# Designing a minibinder for a DUF4352 protein

The target is a DUF4352 domain-containing protein from Raineyella antarctica, possibly just one domain of it: MAAVLVGAAALGAALFTTQQPPDRSPLPSPTPTVTASPEVLVPFRALVDYVSSEGSGRFAATGHGRIGGTTVVDLELTARTGRQTYTLVAYDQRGGRHTAEPMDASTPSPASGTIVAGQTVRGRVGFNAPPGPLVVALVNDRGEDVAALHIP

The starting design is a 91-residue minibinder: MASIEDVFREFLGLSSSVLELFERFLRRSRPRKGSRIRLAVTDPGRIIVFEFPFADDDDDDELDFEVRDSLRNDDGEVLESSERRVRLRRR

The site is built mainly from the target's strands. The binder's first strand pairs with the target's backbone at Ala148 and His150, while its second helix lies across Tyr91, Val135 and the loop at Gln93. Binder loops reach toward the target's Glu144 and Arg45.

None of these binders was made or tested, and all structures and outcomes are computed. Every substitution is in the binder, and each design is compared with the working design, the best one up to that point.

1. What happens with Phe22 to His and Pro31 to His? Computed binding goes down. Phe22, on the second helix, packs against the target's Val135 and His150, whereas Pro31, in a loop, only grazes the target's Asp145. A more polar ring may suit Val135 less well, but the variant cannot be placed reliably and either substitution could be responsible.

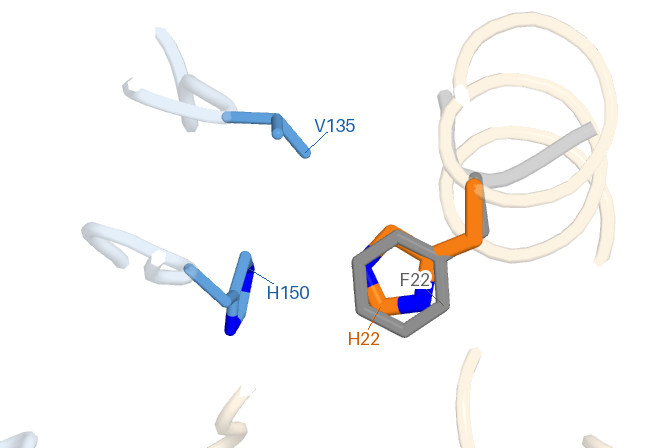
Phe22 to His, overlaid on the earlier pose near the target's Val135 and His150, with the old side chain gray, the new one orange and target residues blue. Throughout, dashed lines are the polar contacts of just the one model drawn; only those that persist from model to model count as bonds in the text.

2. How does the binder fare with Leu21 to Met, Phe22 to Ile, Arg28 to Ile and Ile37 to Trp? It ranks lower, and its position on the target is uncertain. All four original residues touch the target: Leu21 at Asp92, Gln93 and Pro133 through Val135, Phe22 at Val135 and His150, Arg28 at the Gly95 backbone, and Ile37 at Asp145 and Ala147. With the helix and first strand both reshaped, no single cause stands out.

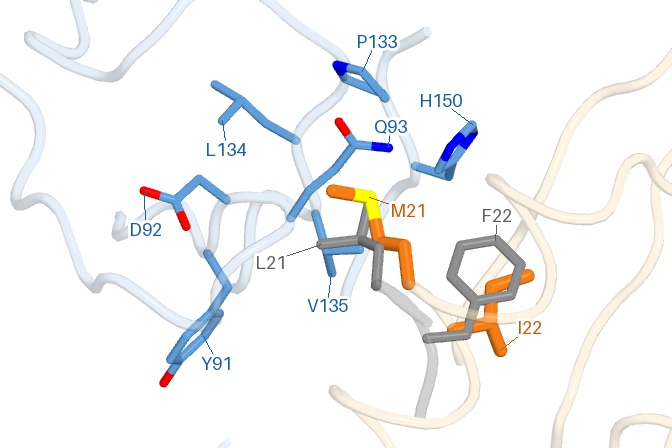
Leu21 to Met and Phe22 to Ile, with the target's Asp92, Gln93, Val135 and His150.

3. What about Thr42 to Tyr with Asp74 to Glu? Predicted binding is essentially unchanged, so the working design stays. Thr42, on the first strand, hydrogen-bonds to the backbone of the target's Arg45. Tyrosine gives up that bond and packs along the target's Phe44, Arg45 and Ala46. Loop residue 74 loses its own backbone bond to Arg45, so the added packing may just offset the lost bonds.

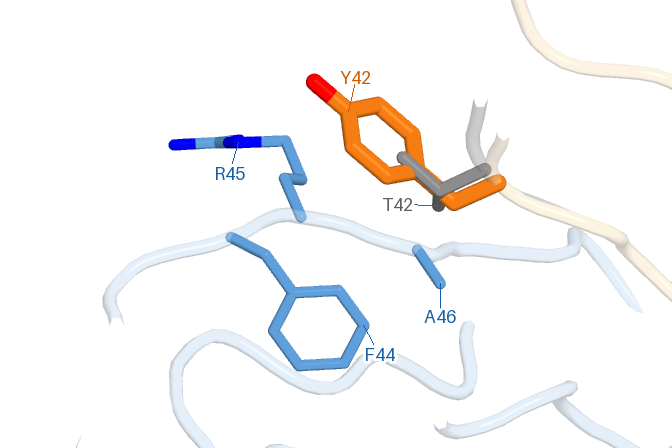
Thr42 to Tyr beside the target's Phe44, Arg45 and Ala46.

4. What comes of Arg38 to Ser, Ala40 to Pro, Asp74 to Glu and Ser82 to Ala? The combination is expected to hurt, and no dependable model of the complex emerges. Arg38 and Ala40 pair backbone to backbone with the target's Ala148, and Ala40 also with His150. Proline has no amide hydrogen to donate, making it a plausible culprit, though it is not tested alone. Glu74 was tolerated in design 3, and Ser82 has no lasting contact with the target.

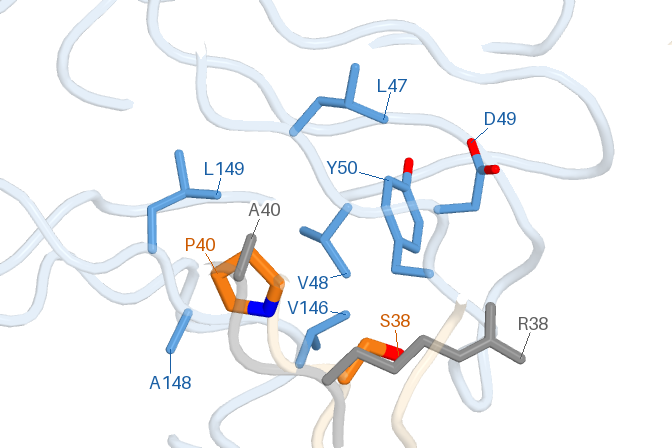
Arg38 to Ser and Ala40 to Pro, with the target's Val48, Asp49, Ala148 and Leu149.

5. Do Ala40 to Thr and Gly76 to Ser make a difference? Predicted binding is reduced, with the binding mode left unclear. Threonine can still form backbone hydrogen bonds, but its branched side chain may crowd the pairing with the target's Ala148 and His150. Gly76 hardly reaches the target's Arg45, yet replacing a loop glycine could also matter by restricting the backbone.

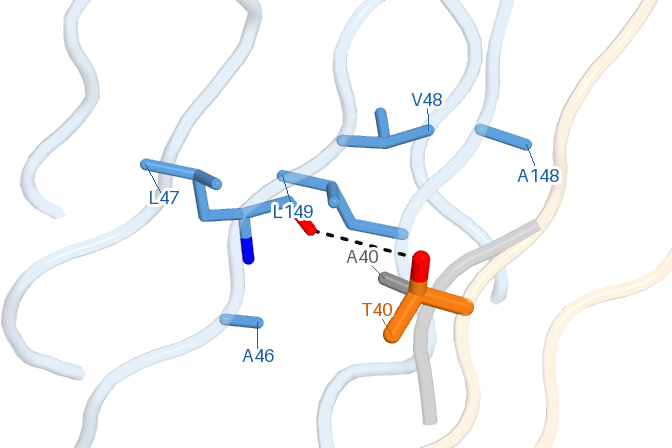
Ala40 to Thr near the target's Ala46, Val48, Ala148 and Leu149.

6. Where do Arg32 to Phe and Ile47 to Arg leave the binder? It ranks lower and has no convincing placement. Arg32, in the loop after the second helix, forms a salt bridge with the target's Glu144, which phenylalanine cannot do. Ile47, on the second strand, packs against the target's Arg45 and Leu47. An arginine there would put positive charge beside another arginine and a hydrophobic side chain, probably a poor match.

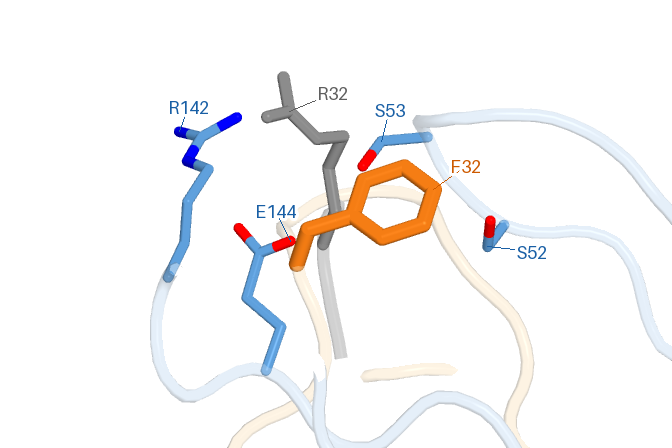
Arg32 to Phe near the target's Ser53, Arg142 and Glu144.

7. What is the effect of Leu21 to Ile together with Ala40 to Pro? Computed binding drops sharply, and the model cannot settle on a pose. Isoleucine branches closer to the backbone than leucine and may fit less well between the target's Gln93 and Val135. Proline would again interrupt the strand pairing. Both designs containing Pro40 lose ground, though each carries other substitutions.

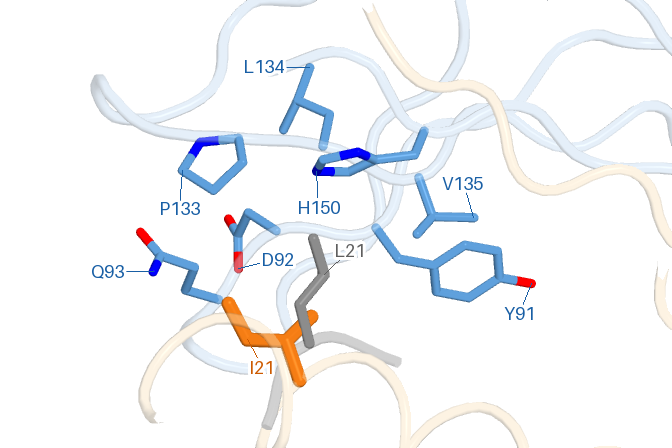
Leu21 to Ile, superimposed on the earlier pose, with the target's Asp92, Gln93, Pro133 and Val135.

8. How do Arg32 to Lys and Ile37 to Val compare with the working design? Computed binding goes down. Lysine keeps the positive charge facing the target's Glu144, but has a different reach and hydrogen-bonding geometry. Valine has one carbon fewer than Ile37 to lay against the target's Asp145 and Ala147. Either could contribute, but the pose is too doubtful to tell.

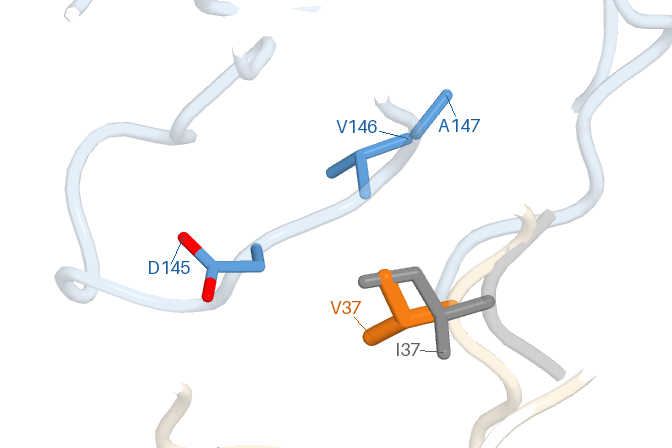
Ile37 to Val beside the target's Asp145, Val146 and Ala147.

9. And Ser29 to Asn with Arg32 to Lys? Predicted binding is reduced, again without a trustworthy structure. Ser29, at the end of the second helix, hydrogen-bonds to the target's Asp145, and the longer asparagine may not reproduce that geometry. Lys32 is shared with design 8, which casts suspicion on it without isolating its effect.

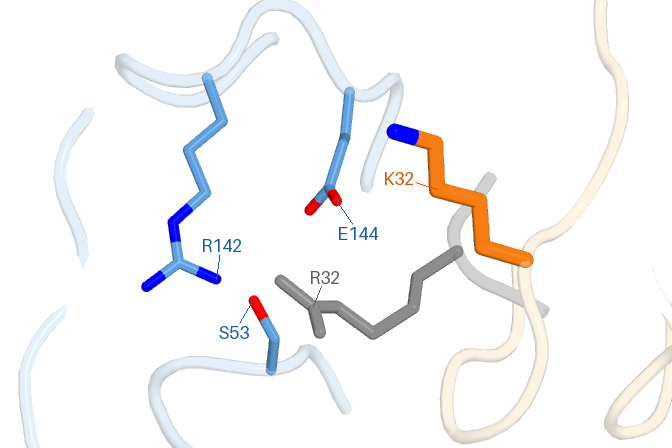
Arg32 to Lys with the target's Ser53, Arg142 and Glu144.

10. What follows from Arg32 to Gln and Leu39 to Met? The design ranks about level and is not kept. Gln32 packs against the target's Glu144, losing the salt bridge but also the like-charge encounter with the target's Arg142, two effects that may cancel. On the first strand, Met39 covers the target's Val135 and Ala148 just as leucine does. The salt bridge therefore looks dispensable, at least in this pairing.

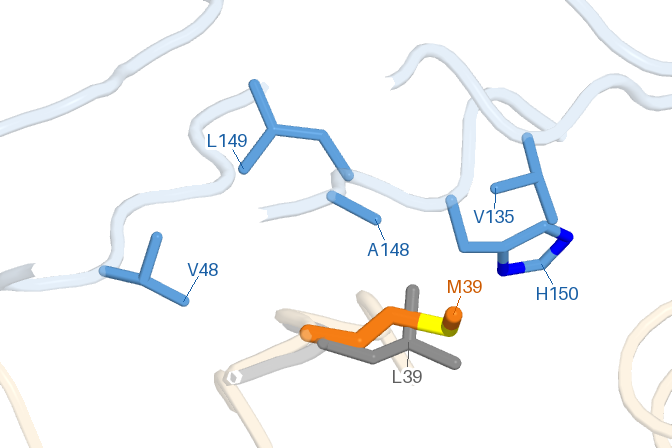
Leu39 to Met among the target's Val48, Val135, Ala148 and His150.

11. What do Leu21 to His and Ser35 to Gln do? Predicted binding is improved, and this becomes the working design. His21 keeps leucine's packing against the target's Asp92, Gln93 and Pro133 through Val135, and adds hydrogen bonds to the backbone of Tyr91 and Asp92. On the first strand, Gln35 bonds to the backbone of the target's Asp145, where serine made no steady contact. Both seem to satisfy available backbone groups, so the credit cannot be divided.

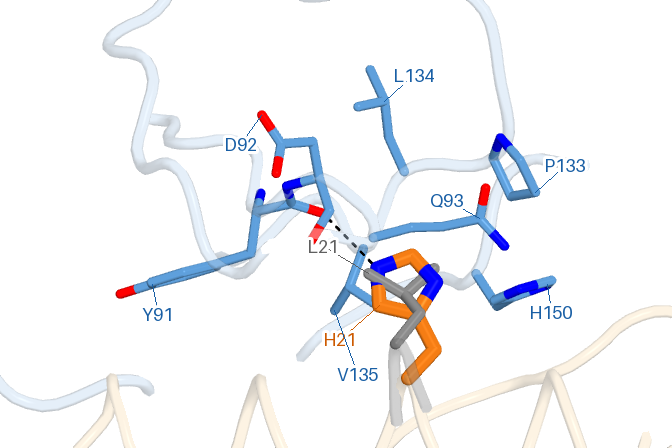
Leu21 to His with the target's Tyr91, Asp92, Gln93, Pro133 and Val135.

12. What happens when Gln35 to Met joins Arg38 to Asp? The design ranks far lower, with no reliable docking position. Methionine cannot make glutamine's side-chain bond to the target's Asp145. Arg38 packs on the target's Val48 and bonds to the backbone of Asp49, so aspartate would bring negative charge close to an acidic residue. A lost bond and repulsion may both play a part.

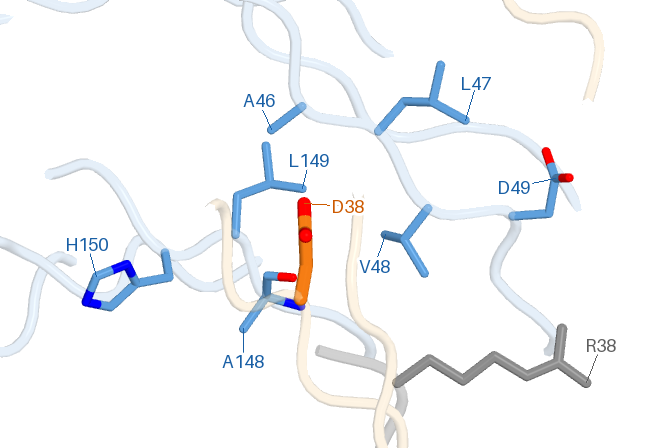
Arg38 to Asp, placed on the earlier pose, near the target's Val48, Asp49 and Ala148.

13. How about Arg38 to Ser with Ile47 to Leu? Computed binding goes up, and both substitutions enter the working design. Ser38 gives up arginine's contacts with the target's Val48 and Asp49, but its backbone now pairs with Val146 as well as Ala148. The binder's Leu47 packs on the target's Leu47, as isoleucine did. A small, neutral residue at 38 may let the strands pair further, and Ser38 now looks an unlikely cause of the setback in design 4.

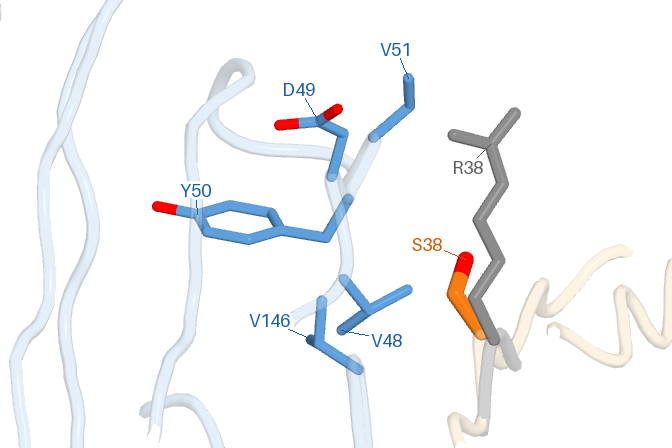
Arg38 to Ser near the target's Val48, Asp49 and Val146.

14. What results from His21 to Thr, Phe25 to Leu, Val41 to Met and Asp74 to Glu? These are expected to hurt badly, and the complex is poorly defined. Threonine is probably too short to reproduce histidine's bonds to the target's Tyr91 and Asp92. Leucine offers less surface than the Phe25 ring, which spans the target's Tyr91, Val135, Asp145 and Ala148. Val41 rests against the target's His150 and Asp74 only brushes Arg45, so the helix substitutions are the likelier suspects.

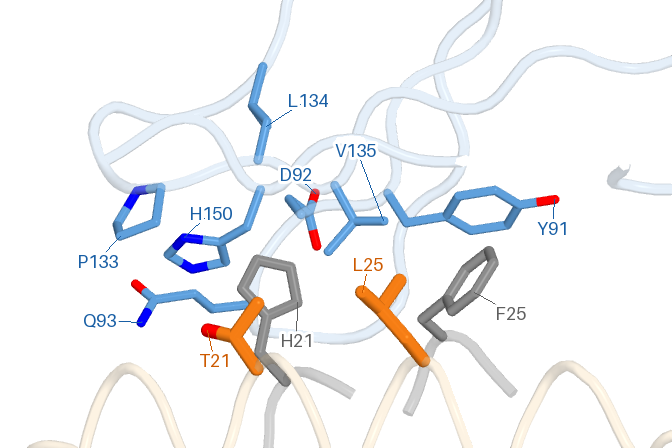
His21 to Thr and Phe25 to Leu, overlaid on the earlier pose, with the target's Tyr91, Asp92, Gln93 and Val135.

15. How do Thr42 to Val and Arg46 to Leu turn out? Predicted binding is greatly reduced. Val42 keeps threonine's packing on the target's Ala46 and adds Phe44, while binder position 46, on the second strand, stays clear of the target either way. The helix gains some packing, although Arg24 loses touch with the target's Arg94. These contacts do not explain so large a drop.

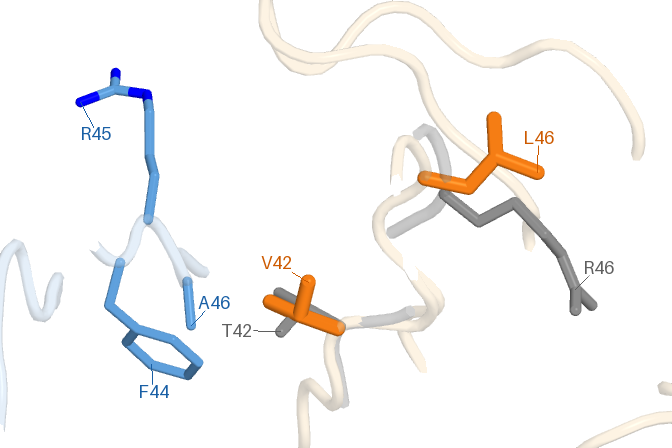
Thr42 to Val and Arg46 to Leu, with the target's Phe44, Arg45 and Ala46.

16. What do Val18 to Glu, Arg28 to Leu, Thr42 to Val and Asp69 to Val bring? Computed binding rises sharply, and all four are kept. Leu28 loses arginine's bond to the target's Gly95 but still packs on Tyr91 and Gly95, a surface that may suit a hydrophobic side chain. Val42 again reaches the target's Phe44 and Ala46. Glu18 only skims the target, and Val69 makes no steady contact. Elsewhere, the binder's Arg32 and Asp75 gain hydrogen bonds to the target's Arg142 and Arg58, respectively. No one substitution can claim the gain, but Val42's presence suggests that Leu46 was the problem in design 15.

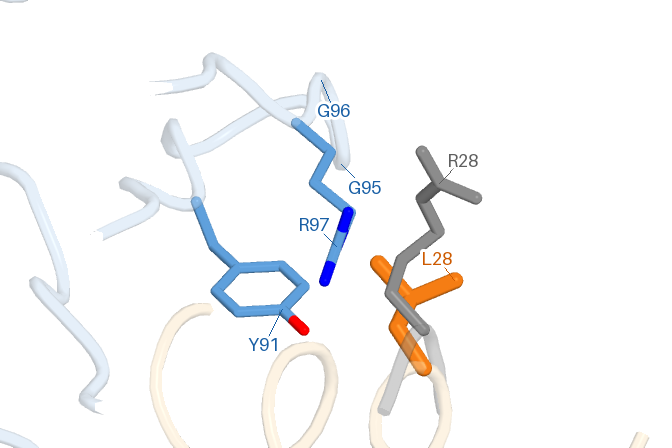
Arg28 to Leu beside the target's Tyr91 and Gly95.

Design 16 is the best overall, ranking far above the start with a confidently predicted interface. It carries Glu18, His21, Leu28, Gln35, Ser38, Val42, Leu47 and Val69.

Its sequence is: MASIEDVFREFLGLSSSELEHFERFLRLSRPRKGQRISLAVVDPGRLIVFEFPFADDDDDDELDFEVRVSLRNDDGEVLESSERRVRLRRR

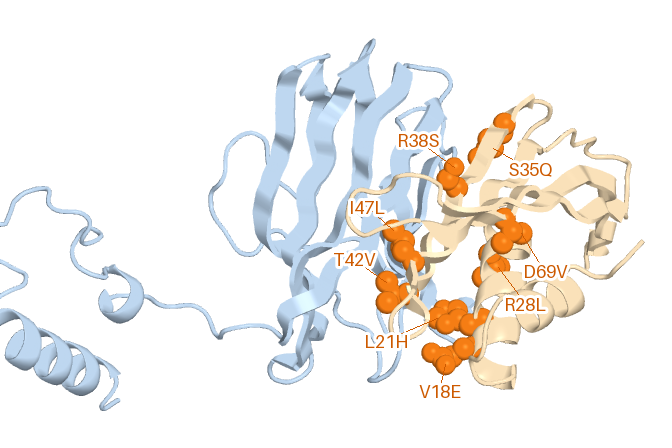
The final complex, with the target pale blue, the binder pale orange and side chains that differ from the start as orange spheres.

So what does this target want? The predictions favor an unbroken binder strand paired with its Val146, Ala148 and His150, with small residues at binder positions 38 and 40. On the helix, they favor His21, which both packs and hydrogen-bonds, along with Phe22 and Phe25 over the target's Val135 and Leu28 against its Tyr91. Polar Ser29, Arg32 and Gln35 suit the target's loop around Glu144 and Asp145, while hydrophobic Val42 and Leu47 suit its strand from Phe44 to Leu47.

The predictions argue against proline or threonine at binder position 40, isoleucine or threonine at 21, aspartate at 38, lysine at 32, arginine at 47 and leucine at 46. Each was tried only alongside other substitutions, so these warnings remain tentative.